Designing a nanobody against excinuclease ABC subunit C

The target is bacterial excinuclease ABC subunit C, possibly just one domain of it: MAHFVYLLSNKYGKQYVGHTEDINARLIEHNEGSVKATKNLRPWEVEWFCGFRNKSIAIRFEKYLKSGSGRSFRDRHLI

The starting binder is a nanobody of 122 residues: QVQLQESGGGLVQAGGSLRLSCAVSGSTFDIIFVGWYRQAPGKQREFVASIFGLGFTNYRDSVKGRFTISRDNAKNTVYLQMNSLKPEDTAVYYCNALGFKGPKSPDLEEYWGQGTQVTVSS

Computed backbone of the complex, before any changes:
Amino acid sequence: MAHFVYLLSNKYGKQYVGHTEDINARLIEHNEGSVKATKNLRPWEVEWFCGFRNKSIAIRFEKYLKSGSGRSFRDRHLI
Amino acid sequence: QVQLQESGGGLVQAGGSLRLSCAVSGSTFDIIFVGWYRQAPGKQREFVASIFGLGFTNYRDSVKGRFTISRDNAKNTVYLQMNSLKPEDTAVYYCNALGFKGPKSPDLEEYWGQGTQVTVSS
């Protein structure tokens, strides 16, 4: 089973980082207002994602991407 | 500690091929991301190709269709197969990786190799 780390963006230039086992279902949740952190700045689109075999690795990468060093990495490699 | 060692560079005629290798040591496959960058004299370092997680790949448009990034987990090595080489591909090629600092550490760190020269002559 793949575990995905994903980056969302919107027209306001805001970004959101998360993880999921189903990208399409999770994007629907964001855009229908079911996720508190993202409901007020809808709509969102998937800017980037990747999959991992190990859930722990996916969660650790998500945490990294949310850090200051991770933001610098996003700017160099993902956007 | 993770270390990256590039090899496979050299002099080749236009239209030729080279395979670069990036050997990763000091890790037990905790590497999340491996990428290749290149820098020609007087120019900024630029992205070439990358491989993430389960094998998701990205390429710079100018190399797409000519270069292929791949991974051999048994050898802890990432390859950049470069075909149909052009003089504008001449540069120092750097391996870059993102990996965990330790087996249970939540911290990730970027690593860079020392570079390998690729020179494409007409």

The site combines a target strand, running from Trp48 to Phe52, with a helical surface that includes Arg60, Phe61, Tyr64, Phe73 and His77. The binder's CDR2 loop lies along the strand, while CDR1 and CDR3 face mainly the helices. Residues are numbered sequentially along each chain, not by an antibody scheme. All structures and outcomes here come from computation, not from experiment. Each trial mutates the binder and is compared with the reference, the best design up to that point.

1. We begin with Phe52His + Leu98Asp + Ser105Ile. Binder Phe52 sits among the target's Trp48, Cys50, Phe61, Phe73 and Leu78. Leu98 touches target Phe61, Tyr64 and Phe73, and the backbone of Ser105 hydrogen-bonds to target Arg60. Predicted binding is weaker. The complex cannot be modelled reliably, so there are no new contacts to read. Putting a polar ring and a charge against a hydrophobic surface is a plausible cause.

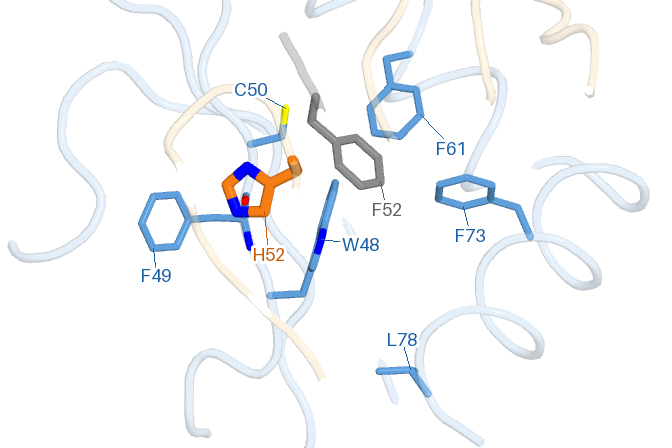
Phe52His is shown near target Trp48, Cys50, Phe61, Phe73 and Leu78, with the old side chain gray, the new one orange and the target's residues blue. These views use one predicted model apiece and draw its polar contacts as dashes; some don't hold up in repeat predictions, and the text doesn't count them.

2. Next comes Phe33Arg + Leu54Ser + Leu98Trp. Phe33 rests against target Phe73 and His77, and Leu98 against the aromatic patch we just met. Leu54 covers target Gly51, Phe52 and Arg53, making a backbone-to-backbone hydrogen bond with Gly51. Computed binding goes down, again without a trustworthy placement of the binder. Two hydrophobic side chains become polar and a third grows considerably, and any of these could be responsible.

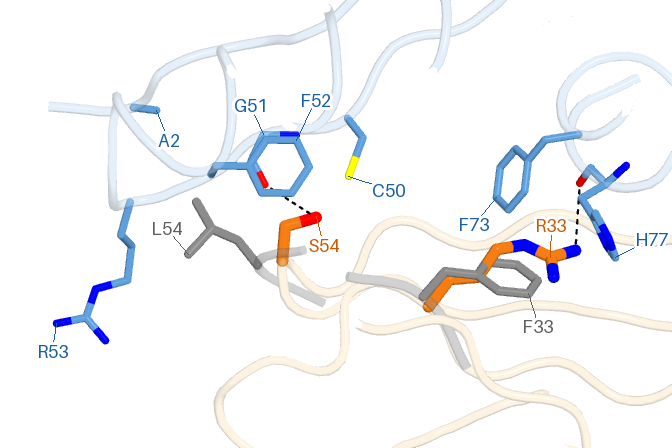
Leu54Ser and Phe33Arg are shown with target Gly51, Phe52, Arg53, Phe73 and His77.

3. In CDR3 we try Phe100Leu + Lys104Gly. Phe100 lies against target Ile57 and Arg60, while Lys104 only grazes Arg60. Predicted binding is essentially unchanged, and the starting design remains the reference. Leu100 keeps just a faint contact with Arg60, and Gly104 has no lasting partner. In this design, the ring's contacts seem to count for little, unless the glycine offsets their loss.

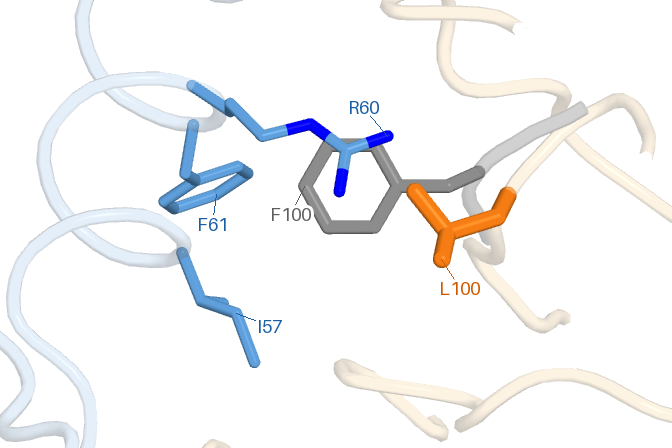
Phe100Leu is shown beside target Ile57, Arg60 and Phe61.

4. Now take Phe29Ala + Phe52Ile + Leu54Ile. Phe29 makes no consistent contact with the target. Binder Phe52 occupies the hydrophobic patch around target Trp48 and Phe61, and Leu54 follows the strand. Computed binding goes up, and all three mutations enter the reference. Ile52 retains target Trp48, Cys50 and Phe61, adds target Phe52 and gives up Phe73 and Leu78. Ile54 preserves the leucine's contacts, and Ala29 stays clear of the target. Elsewhere, binder Glu110 loses touch with target Phe73 and His77. Isoleucine is branched close to the backbone and favors extended conformations, which may suit a loop paired with a strand, but we cannot credit any one mutation.

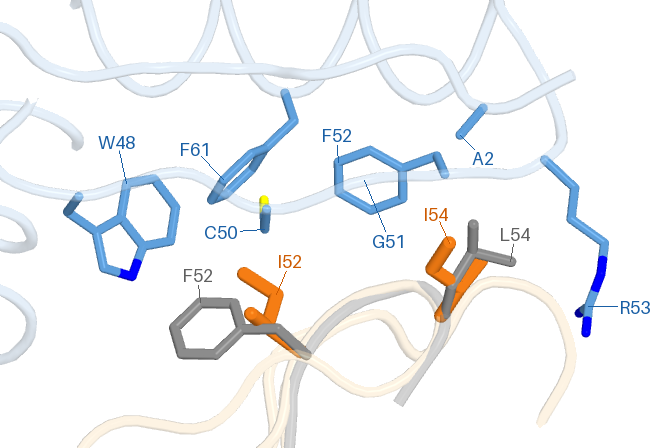
Phe52Ile and Leu54Ile are shown with target Trp48, Cys50, Gly51, Phe52, Arg53 and Phe61.

5. The next pair is Ile32Pro + Asn96Tyr. In the reference, Ile32 meets target Phe52 and Phe61, and Asn96 just brushes target His77. The result is weaker predicted binding. Pro32 keeps both partners and Tyr96 settles against His77, but binder Ile52 loses target Phe61. A constrained CDR1 backbone or the added bulk of tyrosine may disturb the neighboring packing.

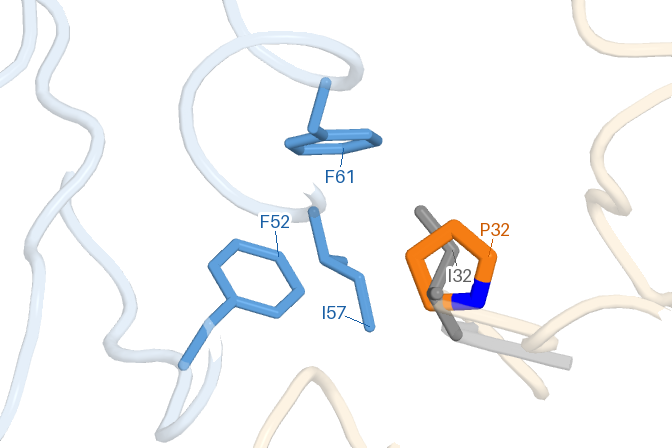
Ile32Pro is shown next to target Phe52, Ile57 and Phe61.

6. We turn to Phe56Leu + Lys104Arg. Phe56 spreads across target Phe4, Phe49, Cys50 and Gly51, whereas Lys104 is at the fringe of target Arg60. Computed binding goes down, and the modelled complex is too uncertain to interpret. A flat ring may cover the strand better than leucine can, though the arginine's part is not separated out.

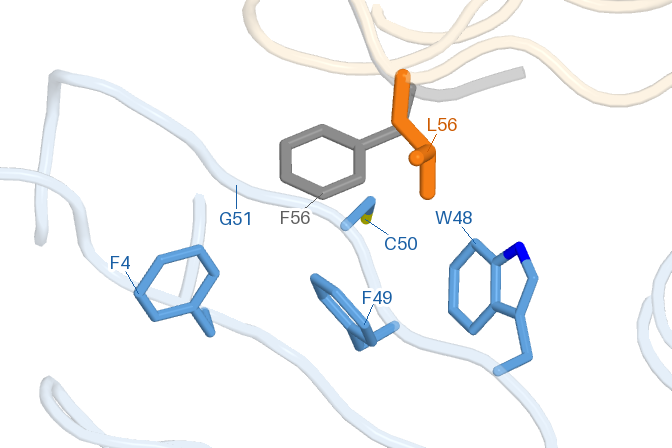
Phe56Leu is shown with target Phe4, Trp48, Phe49, Cys50 and Gly51.

7. Consider Asp30Ser + Leu98Phe. Asp30 has no regular partner on the target, and Leu98 now touches only target Phe73. Predicted binding is stronger, so we carry both forward. Phe98 reaches target His77 as well as Phe73, while Ser30 remains off the interface. Binder Phe100 also picks up target Phe61, and the backbone of Pro103 gains a hydrogen bond to target Arg60. The new ring probably fills out the aromatic cluster and helps seat CDR3, although removing the aspartate could contribute.

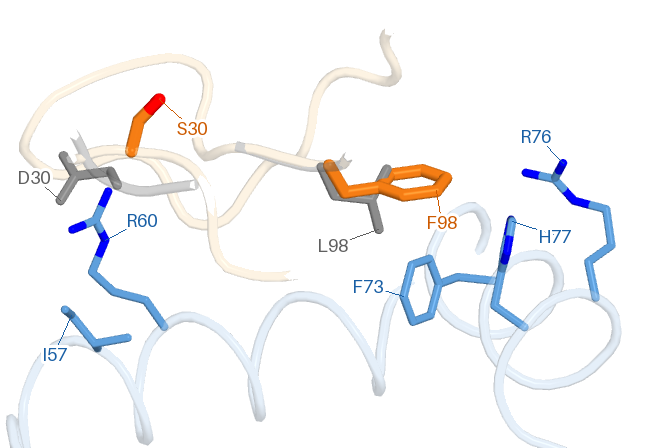
Leu98Phe and Asp30Ser are shown with target Ile57, Arg60, Phe73, Arg76 and His77.

8. Staying in CDR3, we make Phe100Glu + Pro103Gln. Phe100 now spans target Ile57, Arg60 and Phe61, and Pro103 has its backbone bond to Arg60. Computed binding goes down sharply, with no dependable model of the complex. Glutamate might in principle pair with that arginine, but it brings a charge to two hydrophobic neighbors. Losing the proline may also loosen the loop.

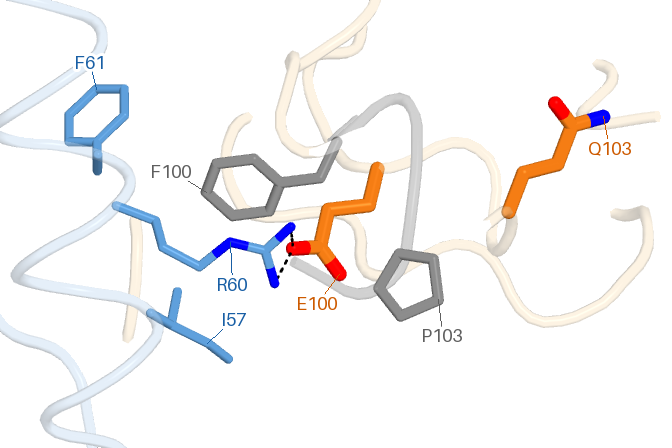
Phe100Glu and Pro103Gln are shown near target Ile57, Arg60 and Phe61.

9. Here the mutations are Asn58Arg + Pro106Thr. Asn58 scarcely reaches target His77 and Leu78, and Pro106 leans on target Lys63. Computed binding goes up, making this the new reference. Arg58 lies along target Leu78 and hydrogen-bonds to the backbone of His77 and Ile79. Thr106 keeps Lys63 and adds target Arg60, while binder Glu110 loses its salt bridge to target Arg76. Arginine's length and hydrogen-bond donors seem well matched to the carbonyls at the end of the target chain, but the threonine may share the credit.

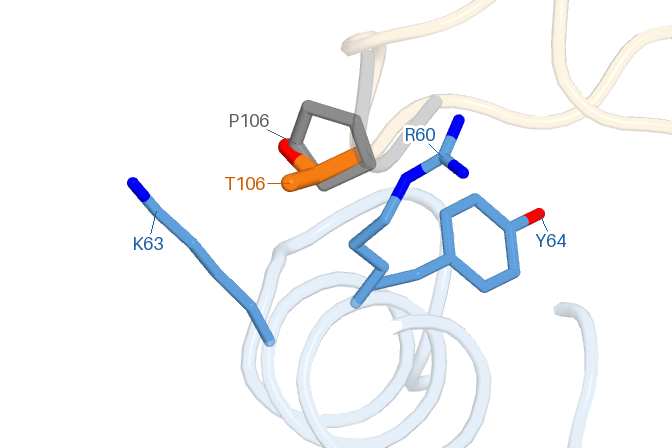
Pro106Thr is shown beside target Arg60, Lys63 and Tyr64.

10. Next is Phe98Val + Gly102Asn + Ser105Pro. Phe98 touches target Phe73 and His77, and both Gly102 and Ser105 bond to target Arg60 through their backbones. Predicted binding is much weaker. Val98 reaches only Phe73, and Asn102 drops away from the target. Pro105 keeps the backbone bond and presses against Arg60, but binder Pro103 and Thr106 both let go of that arginine. The Glu110 salt bridge returns. The likely costs are a smaller side chain in the aromatic cluster and a distorted loop.

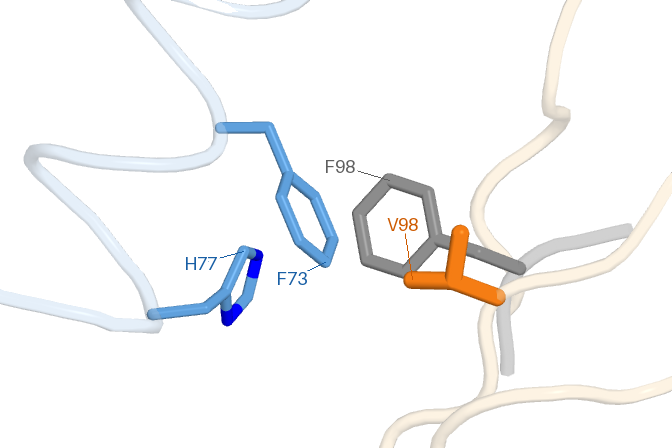
Phe98Val is shown with target Phe73 and His77.

11. We try Phe33Trp + Pro103Arg + Ser105Arg. Phe33 contacts target Phe73 and His77, while the backbones of Pro103 and Ser105 hold target Arg60. Computed binding stays about level, and we keep the reference. Trp33 has the same partners as before, Arg105 retains the backbone bond, and Arg103 only skims Arg60. Binder Lys101 gains a backbone bond to Arg60 and Phe100 reaches target Tyr64, but Tyr37 loses its hydrogen bond to target His77. Gains and losses appear to cancel.

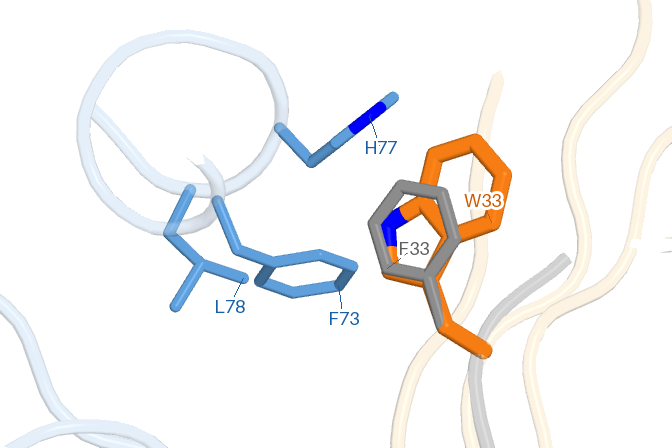
Phe33Trp is shown near target Phe73, His77 and Leu78.

12. Now comes Ile52Tyr + Phe98His. Ile52 nestles against target Trp48, Cys50 and Phe61, and Phe98 against target Phe73 and His77. There is a large drop in computed binding. Tyr52 adds a hydrogen bond to Trp48 but loses Phe61. His98 keeps both partners and hydrogen-bonds to His77, and binder Glu110 regains its salt bridge. Polar groups give up water when buried, and the new bonds may not repay that cost on such a hydrophobic surface.

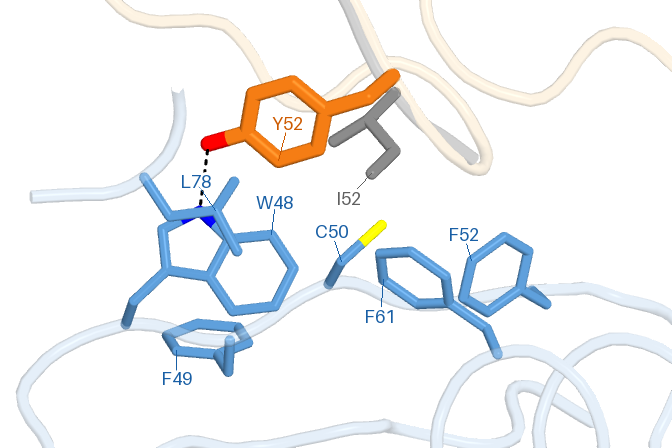
Ile52Tyr is shown among target Trp48, Cys50, Phe52, Phe61 and Leu78.

13. The next set is Arg58Gly + Phe98Tyr + Asp107Glu. Arg58 holds the backbone of target His77 and Ile79, Phe98 sits in the aromatic cluster, and Asp107 lightly touches target Tyr64. Predicted binding comes out weaker. Gly58 has no stable contact, and Glu107 is as peripheral as the aspartate was. Tyr98 keeps its packing and adds hydrogen bonds to target Arg76 and His77, and the Glu110 salt bridge reappears. Losing the arginine's grip is a likely cause, though the tyrosine's hydroxyl may cost something too.

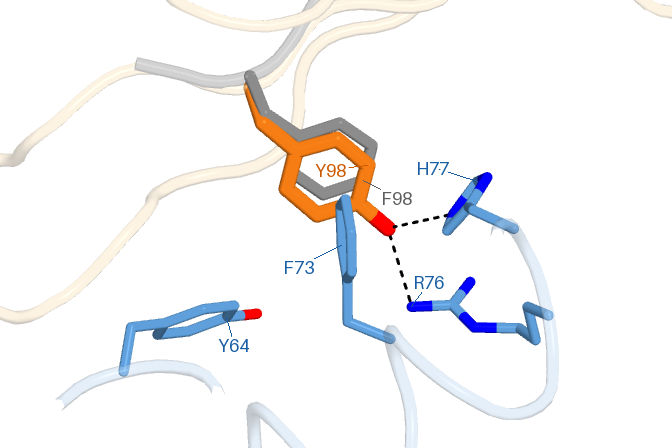
Phe98Tyr is shown with target Tyr64, Phe73, Arg76 and His77.

14. We pair Ile32Val + Ile52Tyr. The two isoleucines share target Phe61, with Ile32 also touching target Phe52, and Ile52 touching Trp48 and Cys50. Computed binding goes down steeply. Val32 keeps its partners, while Tyr52 again bonds to Trp48 and loses Phe61. The repeat suggests that tyrosine fits poorly here, although valine also removes a little hydrophobic surface.

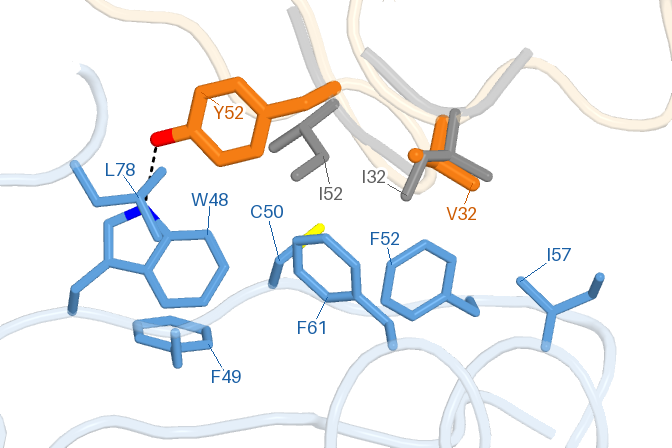
Ile52Tyr and Ile32Val are shown with target Trp48, Cys50, Phe52, Ile57 and Phe61.

15. Back in CDR3, we make Phe100Leu + Ser105Trp. Phe100 covers target Ile57, Arg60 and Phe61, and Ser105 supplies a backbone bond to Arg60. Predicted binding is far weaker. Leu100 falls short of Phe61. Trp105 spreads over target Arg60, Lys63, Tyr64 and Ser67, but its backbone bond is gone. So are that of binder Pro103 and the contacts of Thr106. The large ring seems to displace the loop. Leucine was tolerated in trial 3, but Phe100 then had no Phe61 contact to lose.

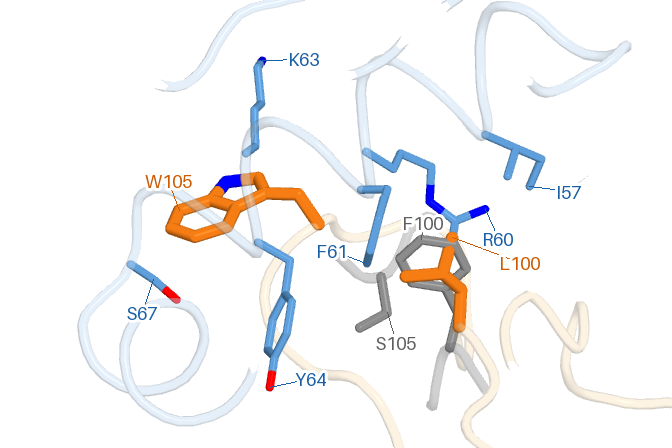
Phe100Leu and Ser105Trp are shown with target Ile57, Arg60, Phe61, Lys63, Tyr64 and Ser67.

16. Take Ile32Leu + Gly53Ser + Ser105Tyr. Ile32 rests on target Phe52 and Phe61, Gly53 grazes target Gly51 and Phe52, and Ser105 bonds to target Arg60. Computed binding goes down a long way, and the binder's position is left uncertain. Serine could crowd the strand, or tyrosine could disturb CDR3 as tryptophan seemed to, but we have no contacts to decide the matter.

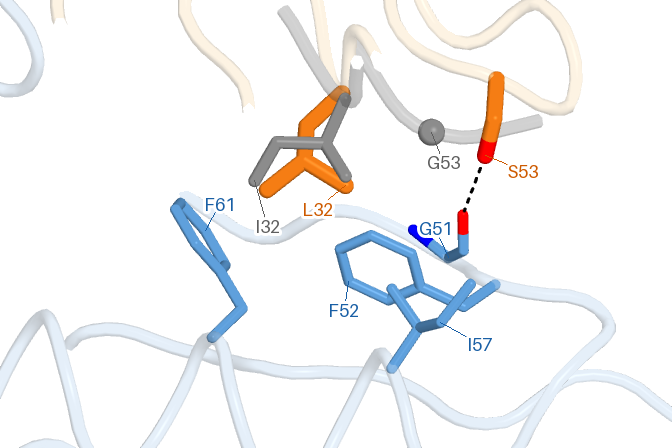
Ile32Leu and Gly53Ser are shown near target Gly51, Phe52, Ile57 and Phe61.

17. Then we have Ile32Arg + Arg58Gln. Ile32 faces the target's Phe52 and Phe61, and Arg58 engages target His77, Leu78 and Ile79. Predicted binding is markedly weaker. Arg32 trades Phe61 for target Ile57, and Gln58 touches target Trp48 instead of the chain end. Binder Tyr37 and Glu110 both gain polar links to target Arg76. These apparently cannot make up for placing a charge among hydrophobic residues and losing the bonds from position 58.

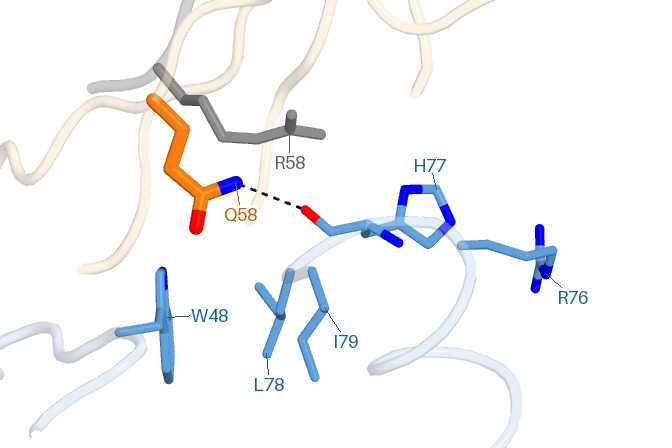
Arg58Gln is shown with target Trp48, Arg76, His77, Leu78 and Ile79.

18. Now we combine Ile52Tyr + Phe100Leu. Both old residues touch target Phe61, Ile52 from beside target Trp48 and Cys50, and Phe100 from beside Ile57 and Arg60. Computed binding goes down heavily. Both replacements lose Phe61 while keeping their other partners. Binder Phe33 leaves target His77 for Trp48 and Phe61, and Ile32 adds target Ile57. This rearrangement seems a poor substitute for the earlier packing around Phe61.

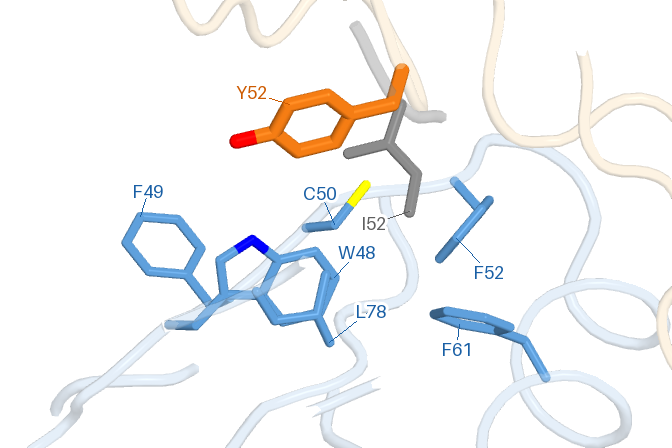
Ile52Tyr is shown beside target Trp48, Phe49, Cys50, Phe52, Phe61 and Leu78.

19. We try Lys104Arg + Leu108Arg. Lys104 has only a glancing contact with target Arg60, while Leu108 lies among target Phe61, Tyr64 and Phe73. The outcome is much weaker predicted binding. Arg104 stays marginal, and Arg108 retains only Tyr64. Contacts shift elsewhere too: binder Ile52 swaps target Trp48 for Phe73, and Tyr37 loses its bond to target His77. A charge in place of the well-surrounded leucine is the more likely cause.

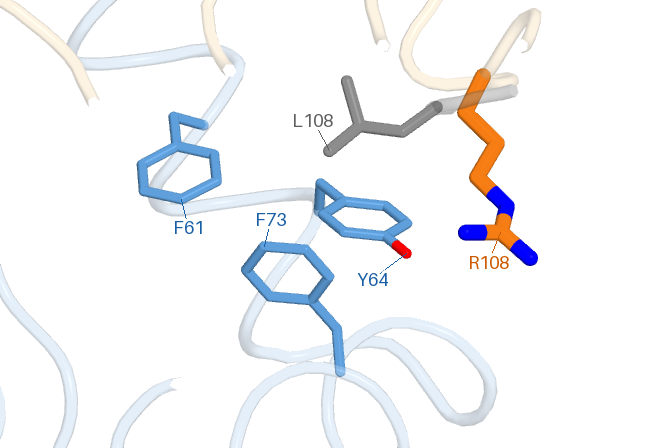
Leu108Arg is shown with target Phe61, Tyr64 and Phe73.

The best design overall is the one from trial 9, carrying Phe29Ala + Asp30Ser + Phe52Ile + Leu54Ile + Asn58Arg + Leu98Phe + Pro106Thr. Its predicted binding is far stronger than at the start, though confidence in the modelled interface is only moderate.

Here is its sequence: QVQLQESGGGLVQAGGSLRLSCAVSGSTASIIFVGWYRQAPGKQREFVASIIGIGFTRYRDSVKGRFTISRDNAKNTVYLQMNSLKPEDTAVYYCNAFGFKGPKSTDLEEYWGQGTQVTVSS

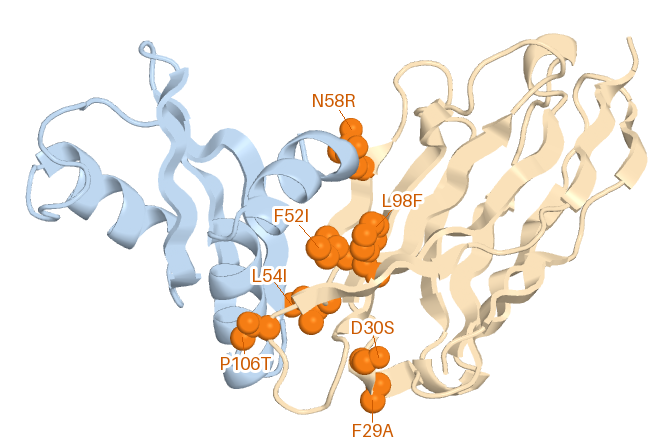
The whole final complex is shown with the target pale blue, the binder pale orange and the side chains that differ from the start as orange spheres.

So what does this target want? Every trial changed several residues, so our conclusions about single positions are inferences. The predictions favor hydrophobic cover for target Phe61 and Phe73, supplied by isoleucines at binder positions 32 and 52, phenylalanines at 98 and 100, leucine at 108, and phenylalanine or tryptophan at 33. Along the target strand, they favor Ile54, with its backbone bond to target Gly51, and the flat ring of binder Phe56.

The favored polar contacts involve a backbone on one side. Binder Arg58 reaches the main chain of target His77 and Ile79, and the binder's main chain at 102, 103 and 105 holds target Arg60, with Thr106 alongside.

The predictions argue against charges at binder positions 32, 100 and 108, polar rings at 52, smaller or more polar residues at 98, shortening Arg58, and large aromatics at 105. Extra side-chain hydrogen bonds and the binder's Glu110 salt bridge appear repeatedly in designs with weaker computed binding, so they are not worth pursuing at the expense of the hydrophobic fit.